# Fitting a minibinder to ArdA

A phenylalanine sits on a loop of the streptococcal antirestriction protein ArdA, beside a stretch of hydrophobic side chains interspersed with acidic ones. This surface is our target.

Target sequence: MELTALIMDNRTKKVKQFSLPVDFEYVASEFGYDVEDVSITIQSIEELSDLDCERLNLDLANELAENLEDVDEDIVLSFIESDSSDPKALANAEFDDCWLYPDVSTDRDLGEYIVDEIGFELSRETLERYFDYEKFGRDVRLEEGGSFVDRGYFVSR

Starting minibinder, 67 residues: RREAYARLFARVRRRGAKSGDALRRLRWALLFLAYLEKPRGEPSPEVRELIRQFEARFAEEAREMLR

The two are predicted to dock like this:
Amino acid sequence: MELTALIMDNRTKKVKQFSLPVDFEYVASEFGYDVEDVSITIQSIEELSDLDCERLNLDLANELAENLEDVDEDIVLSFIESDSSDPKALANAEFDDCWLYPDVSTDRDLGEYIVDEIGFELSRETLERYFDYEKFGRDVRLEEGGSFVDRGYFVSR
Amino acid sequence: RREAYARLFARVRRRGAKSGDALRRLRWALLFLAYLEKPRGEPSPEVRELIRQFEARFAEEAREMLR
């Protein structure tokens, strides 16, 4: 996932966009300052509108960009919805330990998905007759600590 | 029986396997088996056969995942 920072020059209130990661020296140069003279505020990350930017400095923003580089947008947005919008939490998250299951939006959907996924060639007719998919899905969700988010069923570790 | 599966799950975790497909499938299979064994009464012969088939397949797949 690539990130774009909206950075404000605190003296002039002029705003410019920067692709992350970006060197502080380059940002200072783009605003027309020497490094020791520049004062900036990160107003937002364009791709992460729900991110809490209040304590976001450029170093943390660059760490965030590096941690998200190879992570799908849908995974990152699901993490924000279910876990945290704090940039420090996102910068330290282990996204290799996160899963998103699209089109799984109810406990019944989850129960059906899991039974199909474990793939033991069990009698579907017997399962449909005697198995409570919804209650099973609920028990799995509560056991895993997963969440139904806008993009499906999301699990983080 | 449930204790044996719990010990197998603990072995997978101790191998340091991060959240891979194998660990996720094992956890889901254990939850499914536990759910099939919850009684609200005597399971029908069809459900008892389903439990037996599941246990046989689960034991086989778990051995393969741990190789």
């Amino acid at each position: 996932m690539e990130l774009t920072a909206l950075i404000m020059d605190n003296r002039t209130k002029k705003v410019k966009q920067f692709s992350l990661p970006v060197d502080f020296e380059y940002v200072a140069s783009e605003f027309g300052y020497d490094v020791e003279d520049v004062s900036i505020t990160i107003q937002s990350i364009e791709e992460l509108s729900d991110l809490d930017c209040e304590r976001l400095n450029l170093d943390l923003a660059n760490e965030l960009a590096e941690n998200l580089e190879d992570v799908d947008e849908d995974i990152v947005l699901s993490f924000i919805e279910s876990d945290s919008s704090d940039p420090k939490a996102l910068a330290n998250a282990e996204f290799d330990d996160c899963w998103l299951y699209p089109d799984v939006s109810t406990d019944r959907d989850l129960g059906e998905y899991i039974v199909d996924e474990i793939g033991f060639e069990l009698s579907r007719e017997t399962l449909e007759r005697y198995f409570d998919y919804e209650k099973f899905g609920r028990d799995v969700r509560l056991e895993e600590g997963g969440s139904f988010v806008d993009r499906g069923y999301f699990v983080s570790r | 029986r449930r204790e044996a599966y719990a010990r197998l799950f603990a072995r997978v975790r101790r191998r340091g396997a991060k959240s891979g497909d194998a660990l996720r499938r094992l956890r889901w299979a254990l939850l499914f088996l536990a759910y099939l064994e919850k009684p609200r009464g005597e399971p029908s012969p069809e459900v008892r056969e389903l439990i037996r088939q599941f246990e046989a397949r689960f034991a086989e797949e778990a051995r393969e995942m741990l190789r």

No experiment stands behind the structures or binding outcomes here; all are predictions. Each design is made from the best so far, the incumbent, and compared with it.

## Arg24→Asn and Val47→Ile

The binder's Arg24, on helix 2, lies against target Trp99 and Tyr101, hydrogen-bonding to the latter. Its Val47, on helix 3, meets target Tyr130. True or false: Arg24→Asn with Val47→Ile would outperform the incumbent?

False: it is predicted to underperform, and no reliable binding arrangement emerges. Asparagine may be too short to reach the aromatic pair, though either mutation could be responsible.

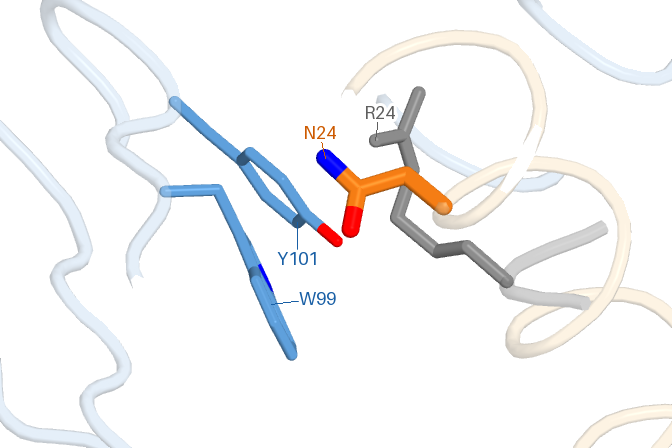
Arg24→Asn beside target Trp99 and Tyr101, with the old side chain gray, the new one orange and target residues blue. In every panel, a dashed line is a polar contact in that particular model; only those that persist from model to model count as bonds in the text.

## Leu36→Asp and Phe58→Leu

Binder Leu36, on helix 2, touches target Phe131, while Phe58, on helix 3, touches the target's loop residue Phe120. Would Leu36→Asp with Phe58→Leu improve, impair or maintain binding?

The pair is expected to impair it, leaving the binder's placement uncertain. Pressing a carboxylate against a phenyl ring is a plausible cost.

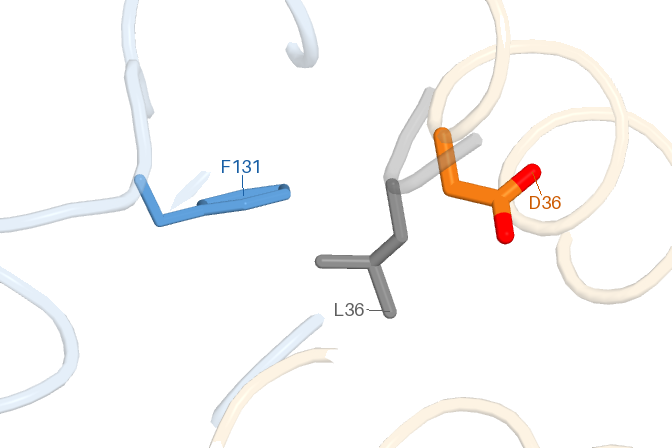
Leu36→Asp beside target Phe131.

## Phe32→Leu

From helix 2, binder Phe32 reaches into a hydrophobic cluster: target Val115, Ile118, Leu122, Leu127, Phe131 and Phe136. Could Phe32→Leu cost some grip?

No, the predicted grip stays about the same, and the incumbent remains. Leucine keeps Ile118, Phe131 and Phe136, apparently enough in this setting.

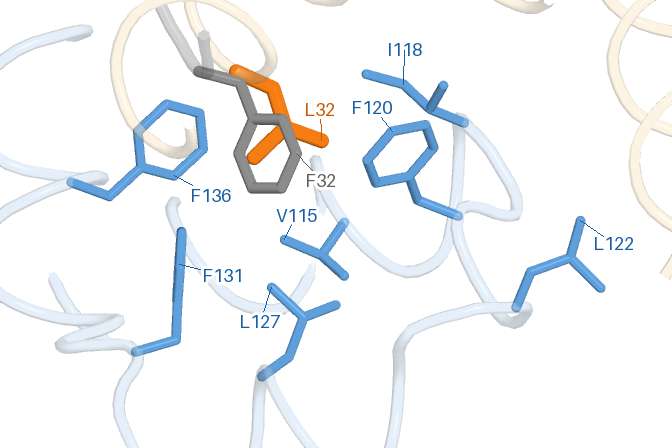
Phe32→Leu among target residues including Ile118, Phe131 and Phe136.

## Phe32→Trp and Gln53→Lys

Phe32→Trp enlarges the binder's ring in that cluster, and Gln53→Lys changes a helix 3 residue that grazes target Leu122. Would dropping this design mean missing a better binder?

No, predicted binding declines, with no convincing complex. Tryptophan may crowd the cluster, but the lysine's effect cannot be separated out.

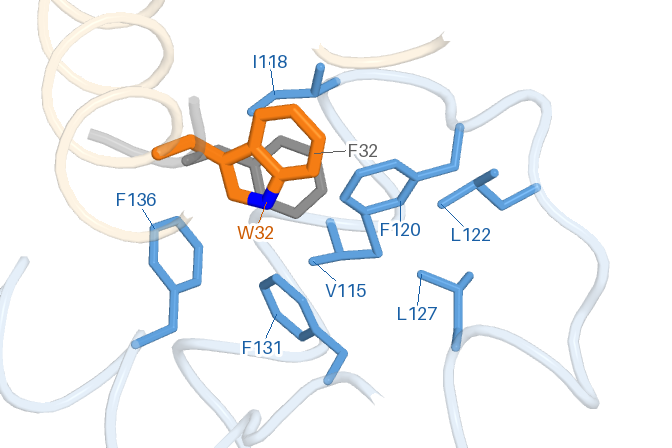
Phe32→Trp with target Leu122, Leu127, Phe131 and their neighbors.

## Lys38→Arg

Binder Lys38, on helix 2, forms a salt bridge with target Asp139 but sits near the target's positive Lys135. True or false: Lys38→Arg would beat the incumbent?

False: they are predicted to tie, so lysine stays. Arginine loses the bridge and remains near Lys135, which suggests the bridge contributes little.

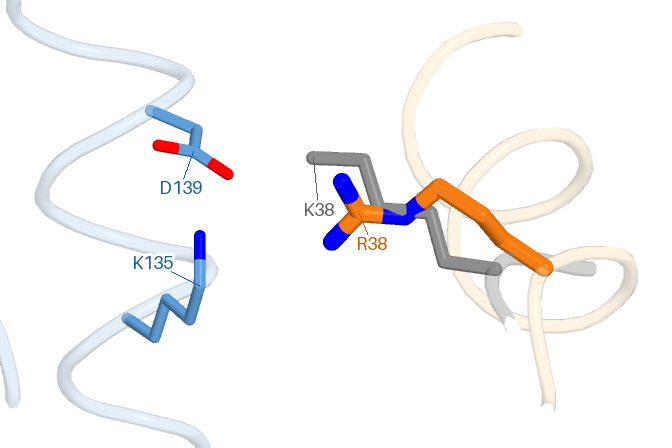
Lys38→Arg beside target Lys135 and Asp139.

## Trp28→Asn and Phe32→Tyr

Binder Trp28 rests on target Tyr101, Tyr113, Ile114 and Glu117 and hydrogen-bonds to Glu144; a turn along the binder helix, Phe32 occupies the cluster. What should Trp28→Asn with Phe32→Tyr do to binding?

The prediction is weaker binding, without a dependable fit. Asparagine gives up a broad ring and tyrosine brings a hydroxyl into oily surroundings, so either could hurt.

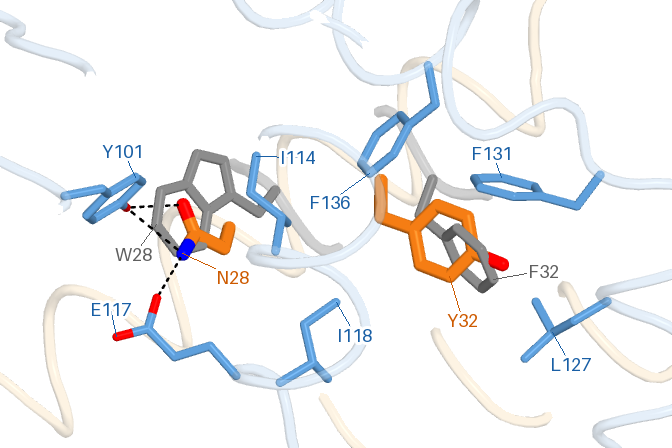
Trp28→Asn and Phe32→Tyr with target residues including Tyr101, Ile114 and Phe131.

## Arg25→Glu and Glu46→Leu

Binder Arg25 holds target Glu117 by a salt bridge and a backbone hydrogen bond. Glu46, on helix 3, only brushes target Thr126 and Tyr130. Could Arg25→Glu with Glu46→Leu loosen the grip?

Yes, the modelled grip loosens, and the new contacts are uncertain. Reversing the charge at position 25 probably turns attraction into repulsion.

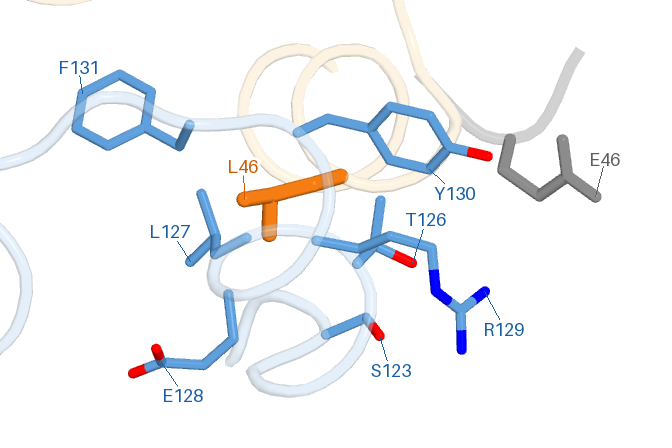
Glu46→Leu near target Thr126, Arg129 and Tyr130, with the variant laid onto the earlier design's pose.

## Ser19→Gly and Phe32→Thr

Ser19→Gly alters a binder loop residue with no lasting target contact, while Phe32→Thr takes the ring out of the cluster. Would skipping this pair forfeit a better binder?

No, it is predicted to bind worse and finds no clear seat. Small, polar threonine probably fills the cluster poorly, and glycine may slacken the loop.

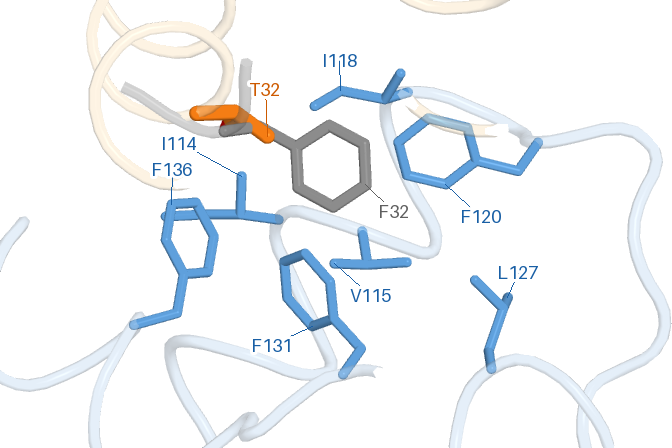
Phe32→Thr among target residues including Val115, Ile118 and Phe136.

## Arg24→Glu and Phe32→Tyr

Arg24→Glu reverses the binder's charge beside target Trp99 and Tyr101, and Phe32→Tyr adds a hydroxyl to the ring in the cluster. True or false: this design would outperform the incumbent?

False: computed binding falls, with no trustworthy arrangement. Both designs carrying Tyr32 fare worse, but neither isolates it, and glutamate may itself be unwelcome on this acidic surface.

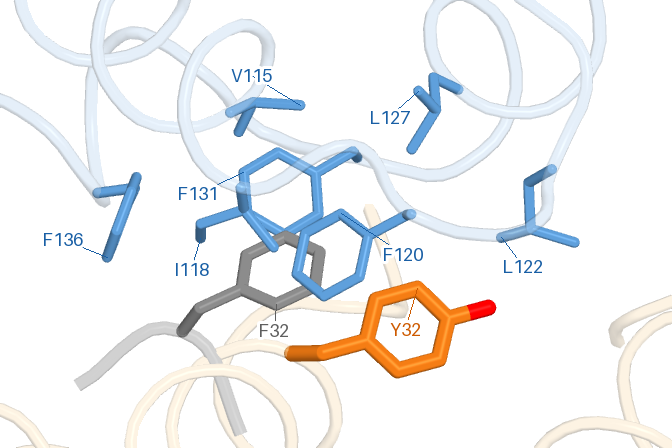
Phe32→Tyr with target Ile118, Leu127, Phe131 and their neighbors.

## Arg27→Met and Ser44→Asp

Binder Arg27, on helix 2, skims target Glu144, and Ser44, in a binder loop, touches target Tyr130. Does Arg27→Met with Ser44→Asp improve, impair or maintain binding?

It is expected to impair it, and the complex is poorly defined. Both mutations make the binder less positive, which may weaken its attraction to an acidic target.

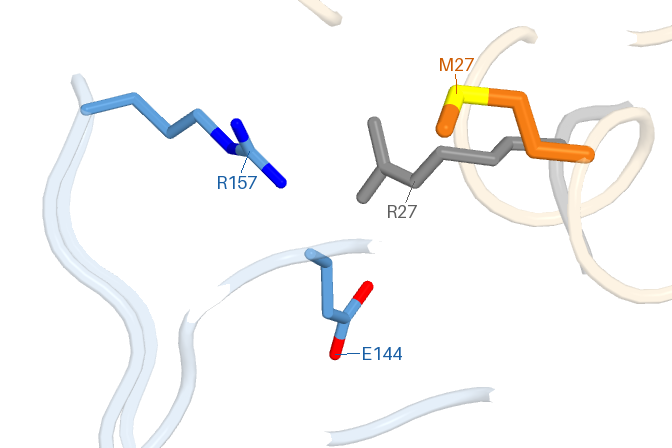
Arg27→Met near target Glu144 and Arg157.

## Arg27→Trp and Phe32→Asn

Arg27→Trp adds bulk where the binder lightly meets target Glu144, and Phe32→Asn swaps the ring in the cluster for an amide. Could they cost some grip?

Yes, the predicted grip weakens, with no settled placement. A polar amide among hydrophobic side chains is a likely liability, though tryptophan may share the blame. The starting design is still the incumbent.

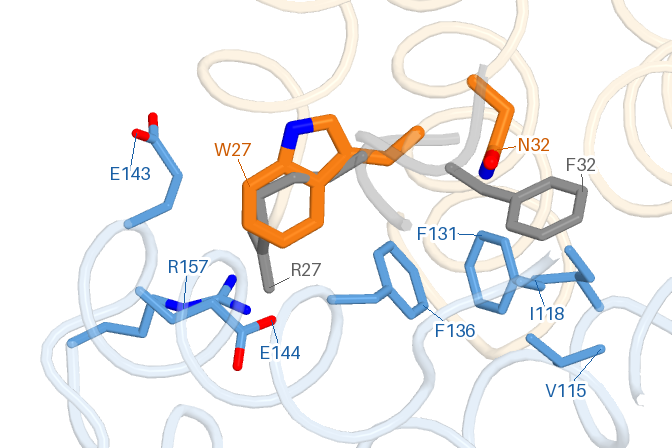
Arg27→Trp and Phe32→Asn near target Phe131, Phe136, Glu143 and Glu144, with the variant laid onto the earlier design's pose.

## Pro39→Leu and Arg57→Gln

Binder Pro39, late in helix 2, makes no consistent target contact, while Arg57, on helix 3, leans on target Phe120. Would dropping Pro39→Leu with Arg57→Gln mean missing a better binder?

Yes, this design is predicted to bind far better and becomes the incumbent. Leu39 reaches target Tyr130. Gln57 keeps Phe120, touches target Glu121 and hydrogen-bonds to its backbone. Binder Glu46 gains a salt bridge with target Arg129 and settles against Tyr130, although binder Trp28 and Phe54 lose target Tyr101 and Ile118, respectively.

Replacing proline may steady the helix while adding hydrophobic surface, and glutamine's amide suits a loop's available backbone. Neither mutation can claim the gain alone.

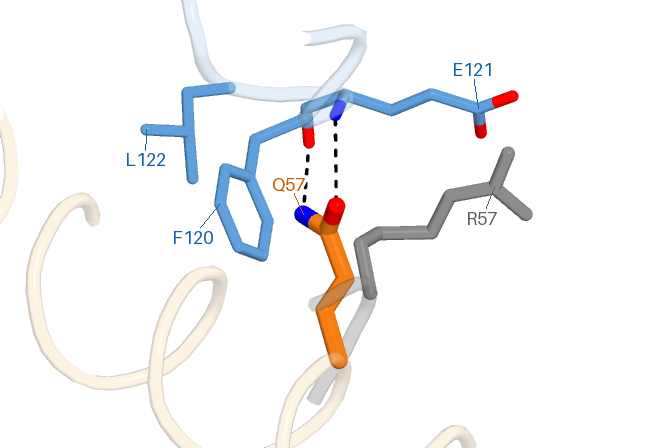
Arg57→Gln beside target Phe120, Glu121 and Leu122, with the old binder laid onto the new pose.

## Leu39→Met and Gln57→Glu

The binder's Leu39 now meets target Tyr130, and its Gln57 meets target Phe120 and Glu121. True or false: Leu39→Met with Gln57→Glu would outperform the incumbent?

False: it is predicted to underperform. Met39 touches Tyr130 and target Phe131, while Glu57 keeps Phe120 and the backbone bond but no longer nestles against Glu121. Among other shifts, binder Tyr35 loses a hydrogen bond to target Asp139. Repulsion between the glutamates may outweigh the added contact.

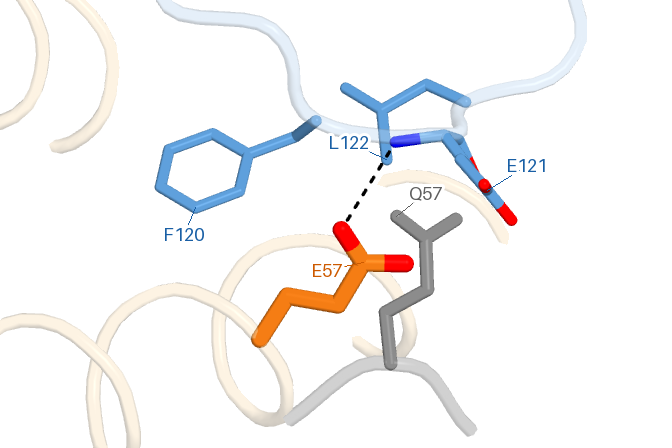
Gln57→Glu beside target Phe120, Glu121 and Leu122.

## Arg24→His and Arg25→Leu

In the incumbent, Arg24 contacts target Trp99 and Tyr101 and forms a salt bridge with Glu144, while binder Arg25 pairs with target Glu117. How would Arg24→His with Arg25→Leu affect binding?

It is expected to weaken it. His24 touches target Trp99, Tyr101 and Val155 and hydrogen-bonds to Tyr101 and Glu144, and Leu25 rests on Glu117. Both salt bridges are gone, however, and the new contacts apparently fail to compensate.

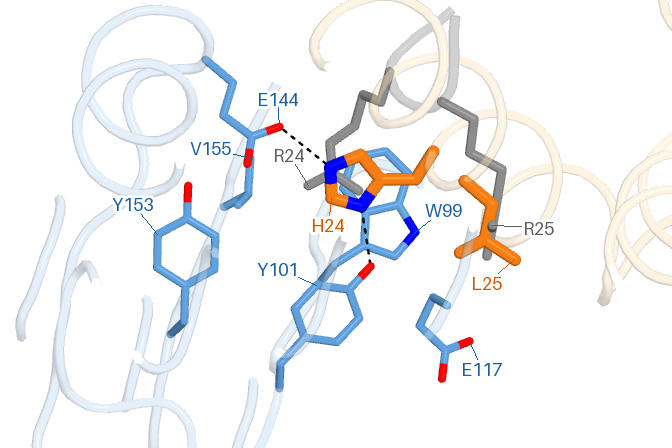
Arg24→His and Arg25→Leu with target residues including Trp99, Tyr101, Glu117 and Glu144.

## Phe54→Ala

Binder Phe54, on helix 3, lies against target Leu122. Could Phe54→Ala cost some grip?

No, the predicted grip tightens, and this design becomes the incumbent. Ala54 touches target Phe120 as well as Leu122. Binder Trp28 picks up target Tyr101 and Tyr113, and binder Ala29 meets target Ile118, though binder Leu31 leaves target Phe136 and Asp139. Removing the bulky ring may let both helices seat more comfortably.

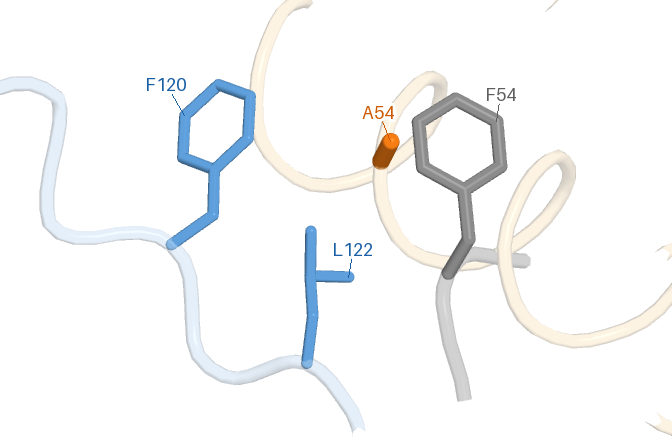
Phe54→Ala beside target Phe120 and Leu122.

## Phe32→Leu alongside Ala54

Binder Phe32 now touches target Phe120 in addition to its original cluster. Would passing over Phe32→Leu here mean missing a better binder?

No, predicted binding declines. Leucine again reaches only target Ile118, Phe131 and Phe136, and binder Ala29 and Gln57 lose packing against the target loop. The same mutation ties in the starting design, so its cost seems to depend on context; perhaps the ring matters more once Phe54 is gone.

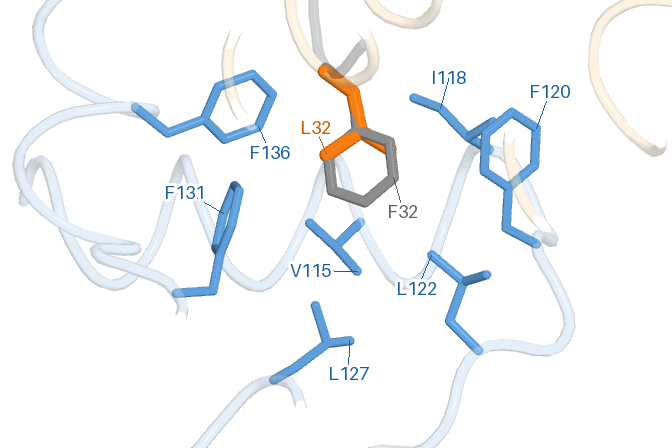
Phe32→Leu among target residues including Ile118, Phe120, Phe131 and Phe136.

## Val47→Leu

Binder Val47 sits against target Tyr130. True or false: Val47→Leu would beat the incumbent?

False: the prediction is a tie, so valine stays. Leu47 adds target Thr126, and binder Ser44 touches and hydrogen-bonds to Tyr130. These added contacts do not explain the unchanged outcome.

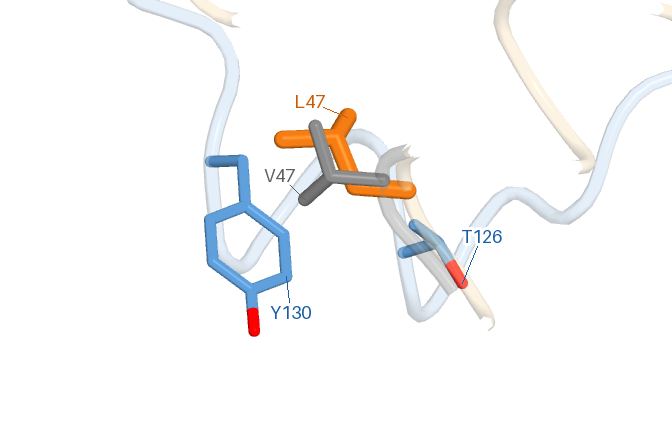
Val47→Leu beside target Thr126 and Tyr130.

## What ArdA asks of a binder

The best design carries Pro39→Leu, Phe54→Ala and Arg57→Gln, and is predicted to bind far better than the start, with a well-defined interface.

Final sequence: RREAYARLFARVRRRGAKSGDALRRLRWALLFLAYLEKLRGEPSPEVRELIRQAEAQFAEEAREMLR

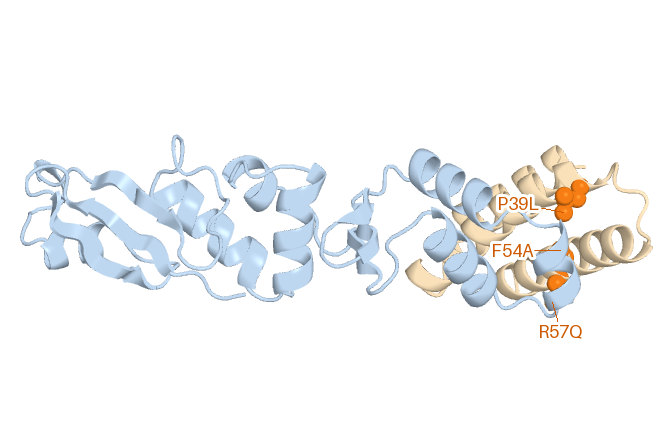
The final complex, with the target pale blue, the binder pale orange and side chains that differ from the start as orange spheres.

The predictions favor an aromatic core on binder helix 2: Phe32 in the hydrophobic cluster, Trp28 against target Tyr101 and Ile114, and Tyr35 against target Phe131 and Phe136. They also favor keeping arginines at binder positions 24, 25 and 27, facing the target's glutamates.

Beside the target's Phe120 loop, binder position 54 does better with alanine than with phenylalanine. A neutral amide at 57, bonded to that loop's backbone, is favored jointly with leucine at 39 against target Tyr130. Positions 38 and 47 tolerate the conservative mutations tried.

The cautions come mostly from paired mutations and are therefore tentative: the predictions disfavor added negative charge, loss of those arginines, and polar or oversized side chains at position 32, where even leucine falls short in the final design.